# A Helical Minibinder against a Bacteroidota HTH Domain

A phenylalanine near the start of the target chain was the most distinctive residue of this site, its ring surrounded by side chains from several helices of the starting binder. The target was an HTH domain-containing protein from Bacteroidota, possibly just one domain of it, and the binder was a 94-residue miniprotein.

Target sequence: MTFLEQLHLWQRMSGLIKRKATGPPEEFAKRLGLKRTALFRHLETLRSMGADIRYCRERQSYFFETDFEFRI

Starting binder: DEEDEELDEFFALLEAFLNGPDDDDDEAAAIMHKLMKGLKKALKSEEGIRKAHKMLAKHAGPEIAARVLKNLAKRLGASEKKIKRIEKILKELQ

Modelled complex:
Amino acid sequence: MTFLEQLHLWQRMSGLIKRKATGPPEEFAKRLGLKRTALFRHLETLRSMGADIRYCRERQSYFFETDFEFRI
Amino acid sequence: DEEDEELDEFFALLEAFLNGPDDDDDEAAAIMHKLMKGLKKALKSEEGIRKAHKMLAKHAGPEIAARVLKNLAKRLGASEKKIKRIEKILKELQ
């Protein structure tokens, strides 16, 4: 995966998290074409950039606790 | 000094990643995390901004490279004053 492809991945992840449309971790990773370990690394990188990402078991989705947007 | 060594390591990593072979998704994600940690420091100087732009522009063209650097600087917490400085320098490169 190239540098630019990973930036577009972050934009796609951010959009899904904002809409609370990720599904549980396995489905989110599968939709993105990632192993779970890679997904968790990207989530951690987004967190280091200021995203407060949490998971809601009832909705089965990641969500932003505070507004965040990543756009290229 | 230690800061110069960190910048040399950052640009070496950036070049290797931009030019390198297909990394697996876990390795690529780890490299991107390291690059984001170092990018804020690399963008502190005009030299760092110009060098980062040159490397990205080789792969994405000058307009995309400038947009990417500006947007990443914003996400990494750069002040509005620094963003304007980055924009000015990158505009001179186009």
């Amino acid at each position: 995966m190239t540098f630019l492809e990973q930036l577009h991945l972050w934009q796609r992840m951010s959009g899904l998290i904002k809409r609370k449309a990720t599904g549980p971790p396995e489905e989110f990773a599968k939709r993105l074409g990632l192993k779970r370990t890679a997904l968790f690394r990207h989530l951690e990188t987004l967190r280091s950039m200021g995203a407060d990402i949490r998971y809601c078991r009832e909705r089965q989705s990641y969500f932003f606790e505070t507004d965040f947007e990543f756009r290229i | 000094d230690e800061e110069d060594e960190e910048l040399d390591e950052f640009f070496a990593l950036l070049e290797a990643f931009l030019n390198g072979p297909d990394d697996d998704d876990d390795e690529a994600a780890a490299i991107m995390h390291k690059l984001m940690k170092g990018l804020k420091k690399a963008l502190k100087s005009e030299e760092g901004i110009r060098k980062a732009h040159k490397m990205l522009a080789k792969h994405a063209g000058p307009e995309i490279a400038a947009r990417v650097l500006k947007n990443l600087a914003k996400r990494l917490g750069a002040s509005e004053k620094k963003i304007k400085r980055i924009e000015k320098i990158l505009k001179e490169l186009q």

Nothing here was measured; every structure and every effect on binding was predicted. Each candidate carried one change to the binder and was compared with the reference, the best design up to that point.

## The nonpolar face and its rim

The first candidate changed Met32 to Phe, and the predicted result was a large loss of binding. In the binder's second helix, Met32 had lain against the target's Phe3, Gln6, Leu7 and Trp10. With Phe, no reliable complex could be modelled. A flexible methionine can bend between neighbouring side chains, whereas a broad, rigid ring probably could not fit there.

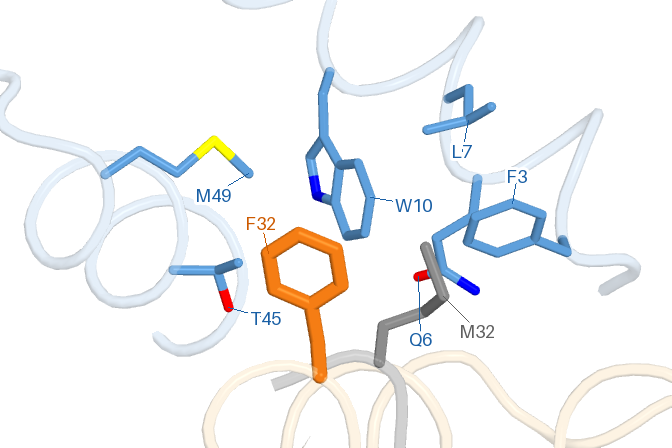
Met32 to Phe near the target's Phe3, Gln6, Leu7 and Trp10, with the old side chain gray, the new one orange and target residues blue. Throughout, dashed lines are the polar contacts of just the one model drawn; the discussion ignores those that don't recur across predictions.

With Arg67 changed to Met in the fourth helix, the target was expected to be held far more weakly. The arginine had only grazed the target's Ile72, yet the variant had no dependable placement. So slight a contact did not explain the loss.

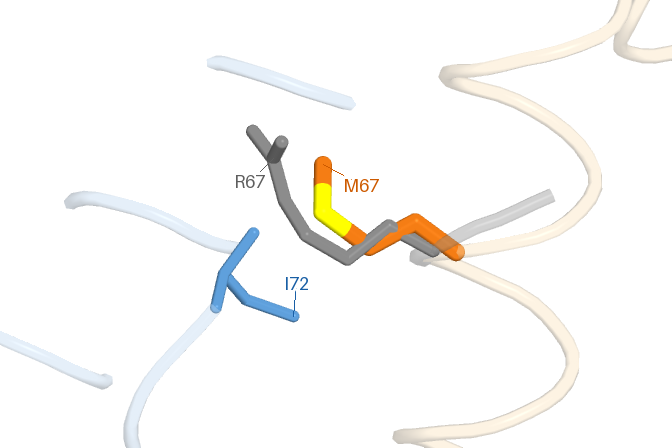
Arg67 to Met beside the target's Ile72.

Changing Leu35 to Phe cost a great deal of predicted affinity. This second-helix leucine had rested on the target's Phe3, and its replacement left the binding arrangement uncertain. Aromatic rings often pair well, but the space here may have been too small for another.

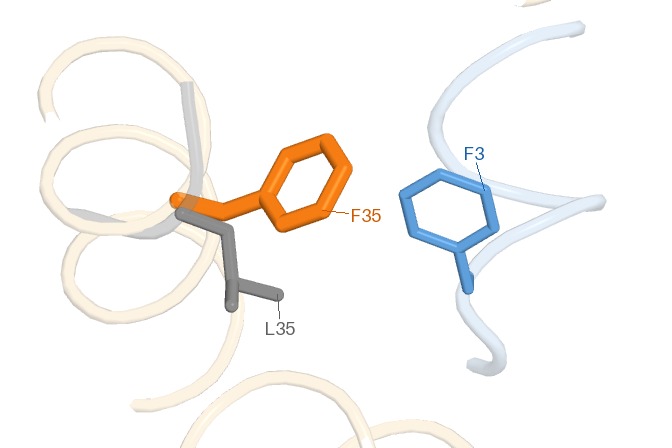
Leu35 to Phe beside the target's Phe3.

After Leu72 was changed to Lys, computed binding was far worse than that of the reference. From the fourth helix, the leucine had contacted the target's Leu7 and Phe70; the lysine variant found no convincing position. A charge among nonpolar groups gives up water without gaining a partner, a likely penalty here.

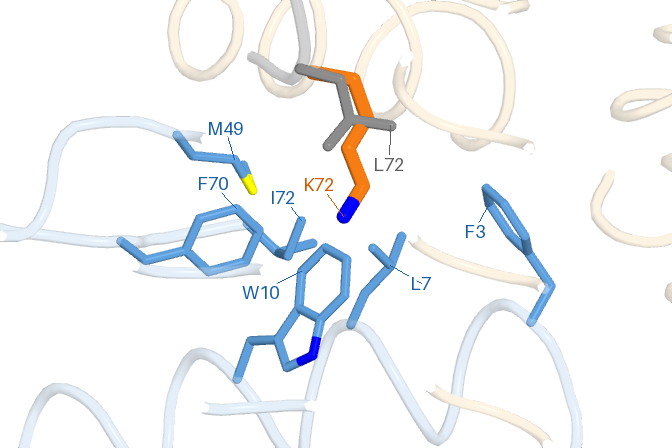
Leu72 to Lys near the target's Leu7, Met49 and Phe70.

The next candidate, Leu72 to Arg, was also predicted to bind much less tightly than the reference. Again no trustworthy complex emerged. Arginine's flat guanidinium group can stack on aromatic rings, but it apparently could not replace leucine's nonpolar contact with the target's Leu7 and Phe70.

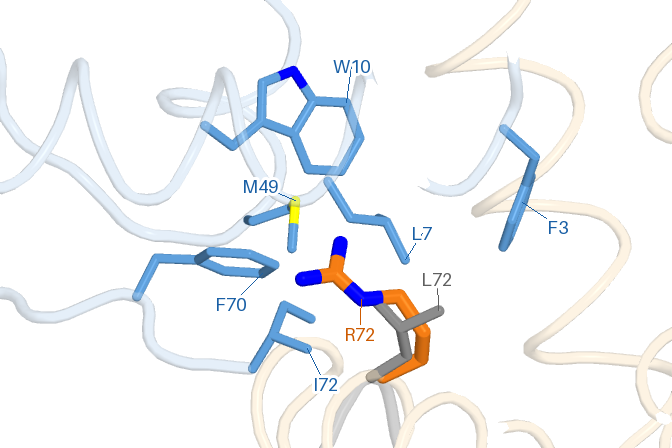
Leu72 to Arg near the target's Leu7, Met49 and Phe70.

## The second helix and the loop before it

The Ala28 to Glu variant bound the target far better in the prediction. Alanine, early in the second helix, had hydrogen-bonded to the target's Gln6 through its backbone. Glutamate bonded to both Gln6 and the backbone of the target's Met1. Elsewhere, binder Pro21 settled against that Met1, and binder Asp25 gained contact and a backbone hydrogen bond with the target's Lys35, while binder Val68 left the target's Leu7.

The carboxylate, a good hydrogen-bond acceptor, plausibly secured this polar edge. Glu28 was carried forward in the new reference.

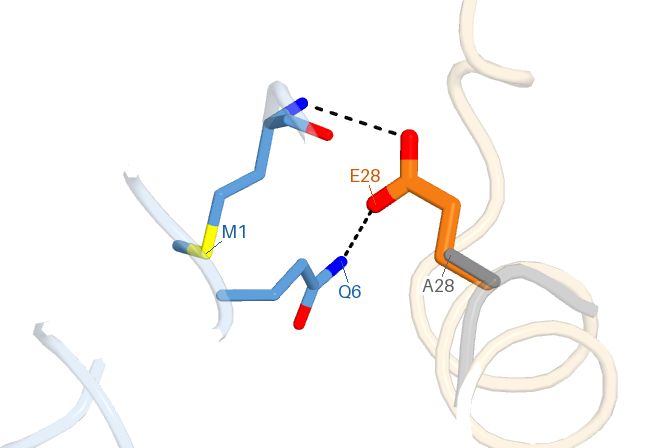
Ala28 to Glu beside the target's Met1 and Gln6.

For Ala30 to Leu, a little further along the helix, the computed verdict was a large loss. Both side chains lay against the target's Arg41. At a distance, however, binder Arg67 lost a hydrogen bond to the backbone of the target's Ile72, and binder Val68 lost contact with that residue. The extra bulk may have shifted the binder, though the local contact did not explain the result.

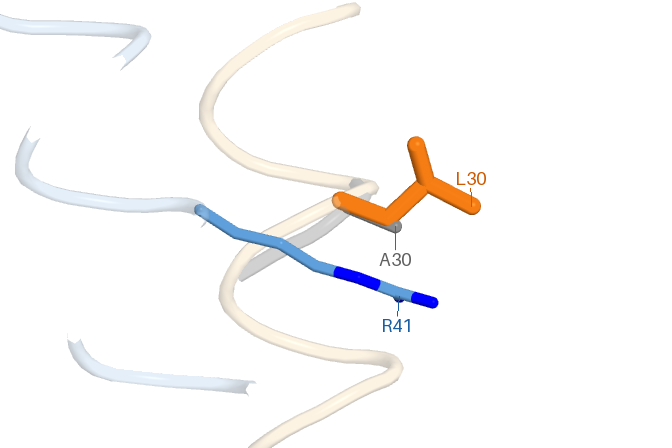
Ala30 to Leu beside the target's Arg41.

Were Asp24 changed to Gln, the prediction indicated, the target would be held much more weakly. This loop aspartate had formed a salt bridge with the target's Lys35, and the variant could not be placed with confidence. Glutamine can hydrogen-bond but has no charge, so the lost ion pair was a likely cause.

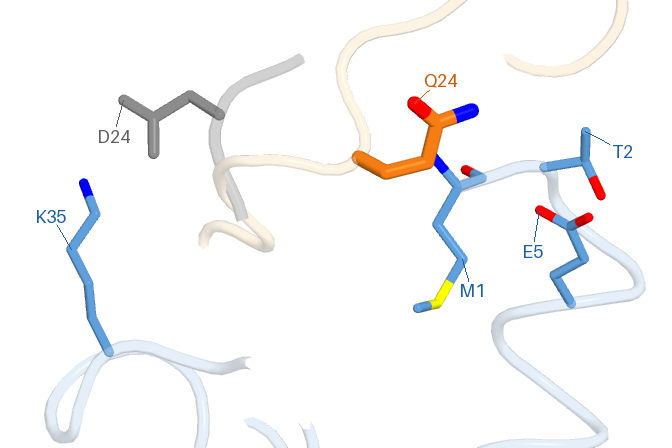
Asp24 to Gln near the target's Met1, Thr2, Glu5 and Lys35.

As a result of changing Asp26 to Thr, modelled affinity fell steeply. Near the start of the second helix, the aspartate had made a salt bridge with the target's Lys35 and hydrogen bonds to its Thr37 and the backbone of its Ala38. Threonine yielded no credible complex. Its neutral hydroxyl was presumably a poor substitute for a carboxylate serving several partners.

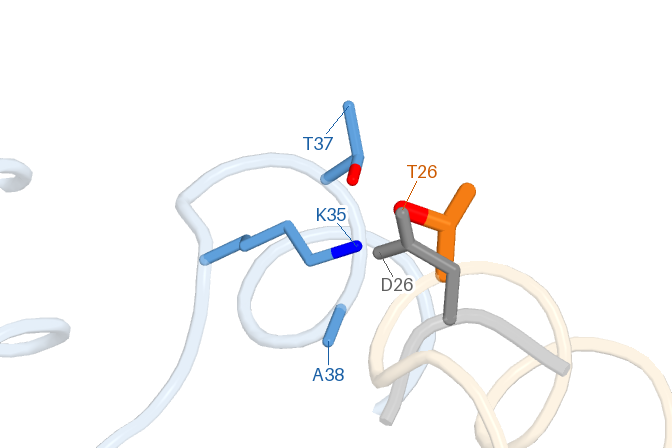
Asp26 to Thr beside the target's Lys35, Thr37 and Ala38.

## The first helix

Predicted binding after Phe17 was changed to Met was better than that of the reference. Both residues lay against the target's Phe3 and Gln6, but Met17 added a hydrogen bond between its own backbone and that of Phe3. Contacts from binder Pro21 to the target's Met1 and from binder Val68 to the target's Ile72 were lost. The slimmer side chain may have let the backbones approach while preserving nonpolar contact. Met17 joined Glu28 in the reference.

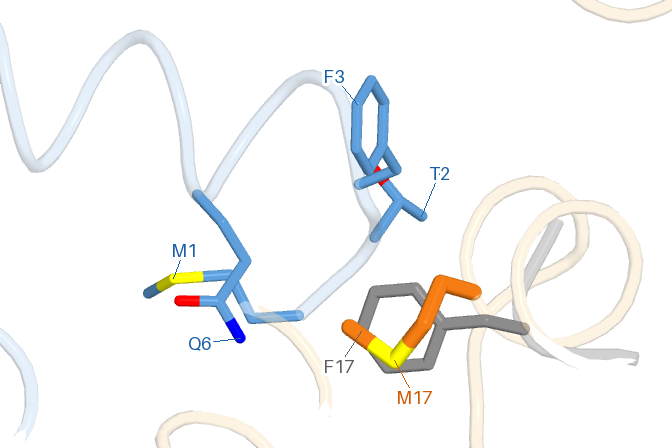
Phe17 to Met beside the target's Met1, Thr2, Phe3 and Gln6.

## The two ends of the target chain

The candidate with Arg67 changed to Trp was computed to bind far less tightly than the reference. The arginine had only brushed the target's Ile72, and tryptophan gave no well-defined complex. As with methionine, the contacts offered little explanation. Both replacements removed a positive charge, which may have mattered near the end of the target chain or within the binder itself.

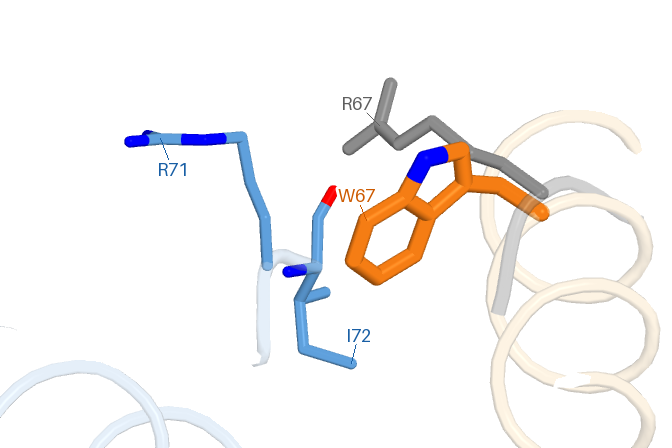
Arg67 to Trp near the target's Arg71 and Ile72.

The Asn71 to Met variant was predicted to bind about as well as the reference. In the fourth helix, asparagine had hydrogen-bonded to the backbone of the target's Arg71. Methionine instead leaned on the target's Phe70 and Ile72, while binder Arg75 lost contact with Phe70. Gains and losses seemed to balance, and Asn71 was kept.

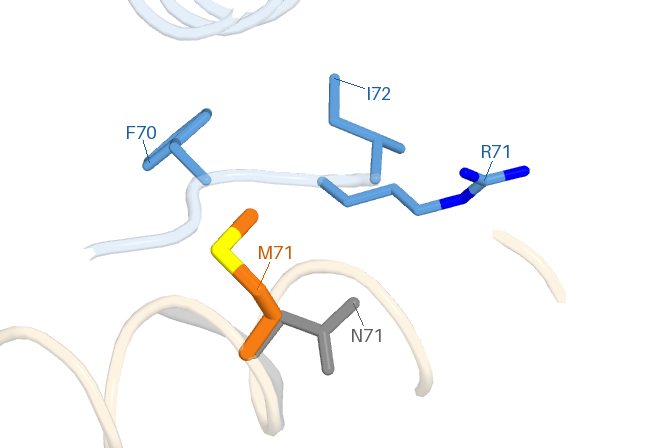
Asn71 to Met beside the target's Phe70, Arg71 and Ile72.

For Glu28 to Arg, the prediction was a large loss of binding. The hydrogen bond to the target's Gln6 disappeared, and arginine merely lay against the target's Met1. Binder Met17 also left Gln6, and binder Asp25 no longer nestled against the target's Lys35 and Ala38. Taken with the alanine comparison, this suggested that the position favored an acidic hydrogen-bond acceptor over length alone.

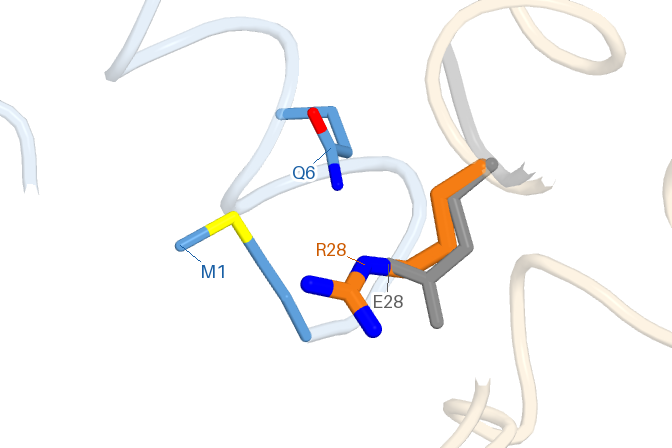
Glu28 to Arg beside the target's Met1 and Gln6.

## The fourth helix

With Leu72 changed to Gln, the target was expected to be held far more weakly. Glutamine kept contact with the target's Phe70 but lost its Leu7. Binder Met36 moved from the target's Phe3 to its Thr45, binder Arg75 left the target's Phe68, and binder Val68 reached Leu7. Since a neutral amide fared poorly, as lysine and arginine had, the problem was probably polarity in general and not just charge.

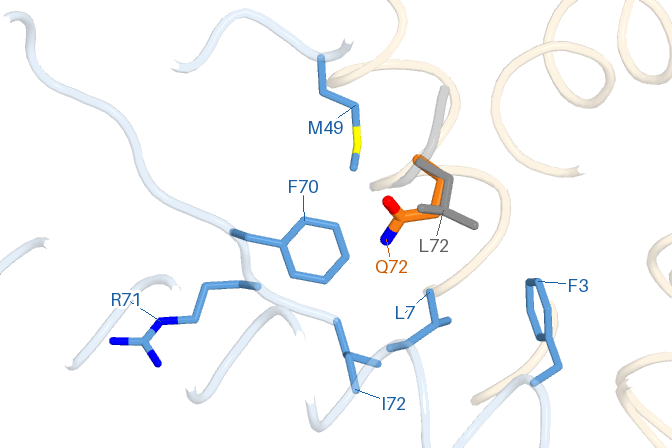
Leu72 to Gln near the target's Leu7, Met49 and Phe70.

Changing Arg75 to Lys left predicted affinity about where it was. Both side chains stretched along the target's Met49, Phe68 and Phe70, and lysine added a hydrogen bond to the backbone of the target's Glu69. A long carbon chain with a charged tip appeared sufficient in either form. The reference kept Arg75.

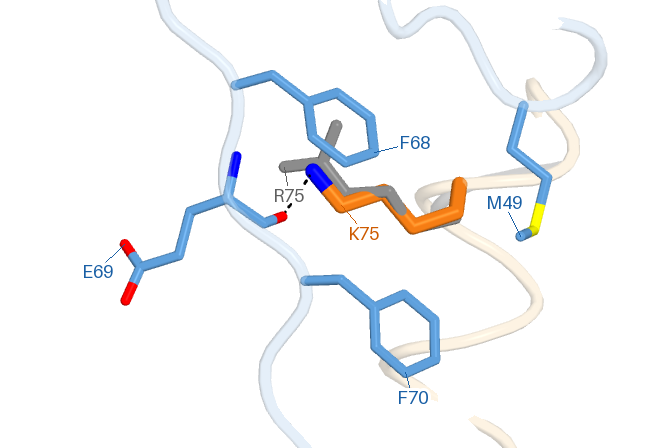
Arg75 to Lys beside the target's Met49, Phe68, Glu69 and Phe70.

## The second helix and its approach, revisited

After Asp26 was changed to Val, modelled binding was far worse than that of the reference. By then, the aspartate rested on the target's Thr37 and hydrogen-bonded to it. Valine, whose side chain cannot make that bond, produced no reliable complex. Like threonine, it is uncharged and branches close to the backbone, so either feature could have contributed.

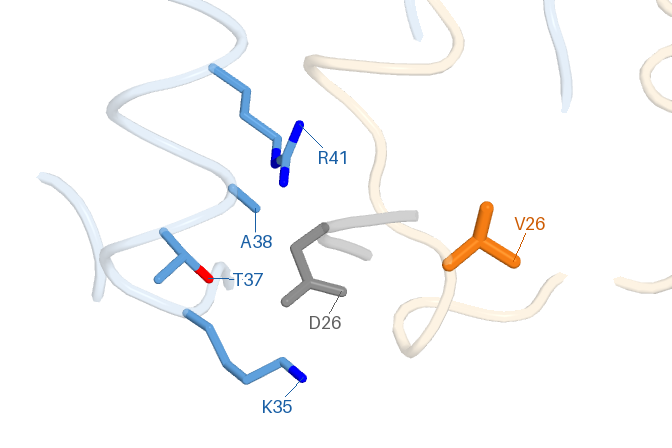
Asp26 to Val near the target's Lys35, Thr37, Ala38 and Arg41.

The candidate with Leu35 changed to Gln was predicted to bind much less tightly than the reference. Leucine had covered part of the target's Phe3, whereas the variant had no secure placement. With both an amide and a larger ring faring badly, this position seemed to need nonpolar character and a leucine-like shape together.

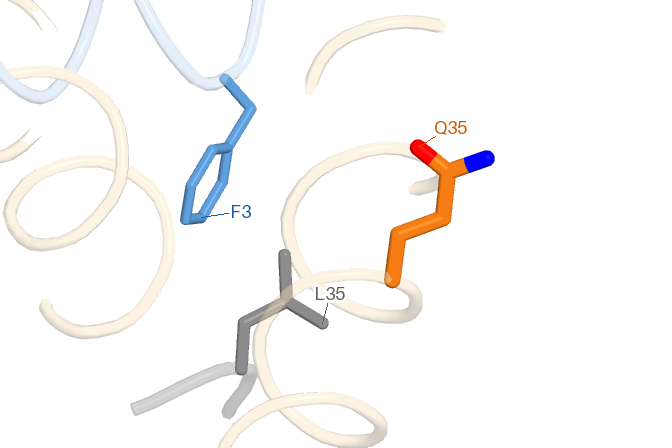
Leu35 to Gln beside the target's Phe3.

The Pro21 to Ala variant bound about as well in the prediction. This loop proline had only skimmed the target's Met1 and Thr2, and alanine skimmed Met1 alone. Neither the contact nor proline's rigidity appeared to matter much, and Pro21 stayed.

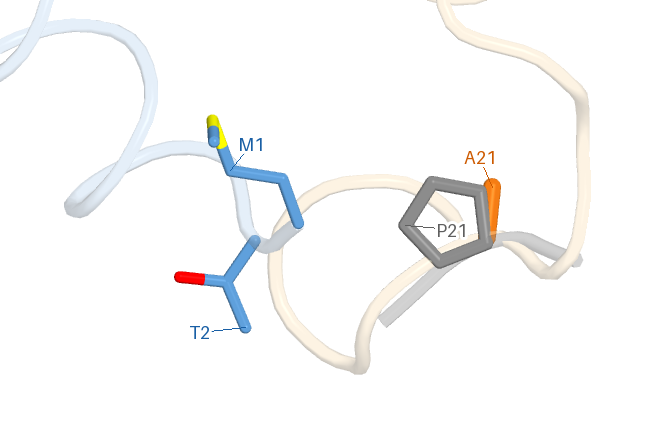
Pro21 to Ala near the target's Met1 and Thr2.

## What the target asks of a binder

The best design carried two changes, Ala28 to Glu and Phe17 to Met. It was predicted to bind far better than the starting binder, with a confidently modelled interface.

Final binder: DEEDEELDEFFALLEAMLNGPDDDDDEEAAIMHKLMKGLKKALKSEEGIRKAHKMLAKHAGPEIAARVLKNLAKRLGASEKKIKRIEKILKELQ

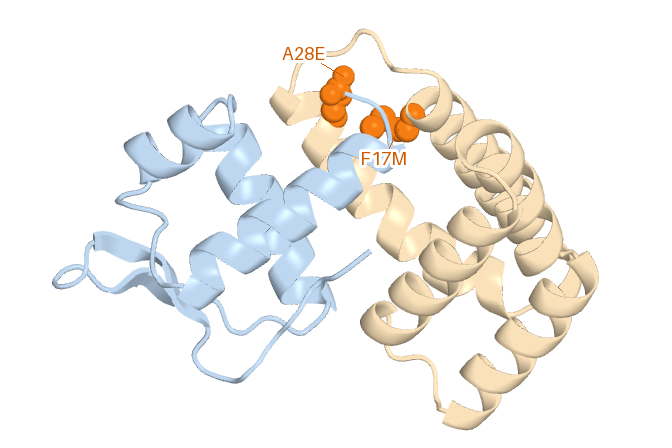
The whole final complex, with the target pale blue, the binder pale orange and the side chains that differ from the start shown as orange spheres.

The predictions favored aliphatic side chains and methionines around the target's Phe3, supplied by binder Leu14, Met17, Leu18, Met32, Leu35, Met36 and Leu56. Phenylalanine was the poorer choice at binder positions 17, 32 and 35, as was glutamine at 35. Against the target's Leu7 and Phe70, binder position 72 favored leucine over every polar replacement tried.

At the polar edge, the predictions favored acidic binder residues: Asp24 for the target's Lys35, Asp26 for its Thr37 and Glu28 for its Gln6. Binder position 30, facing the target's Arg41, did better small, and Arg67 was best retained, for unclear reasons. Binder positions 21, 71 and 75 tolerated the alternatives tried. The changes to avoid were those that crowded the nonpolar face, put polar groups into it, or removed or reversed the negative charges beside it.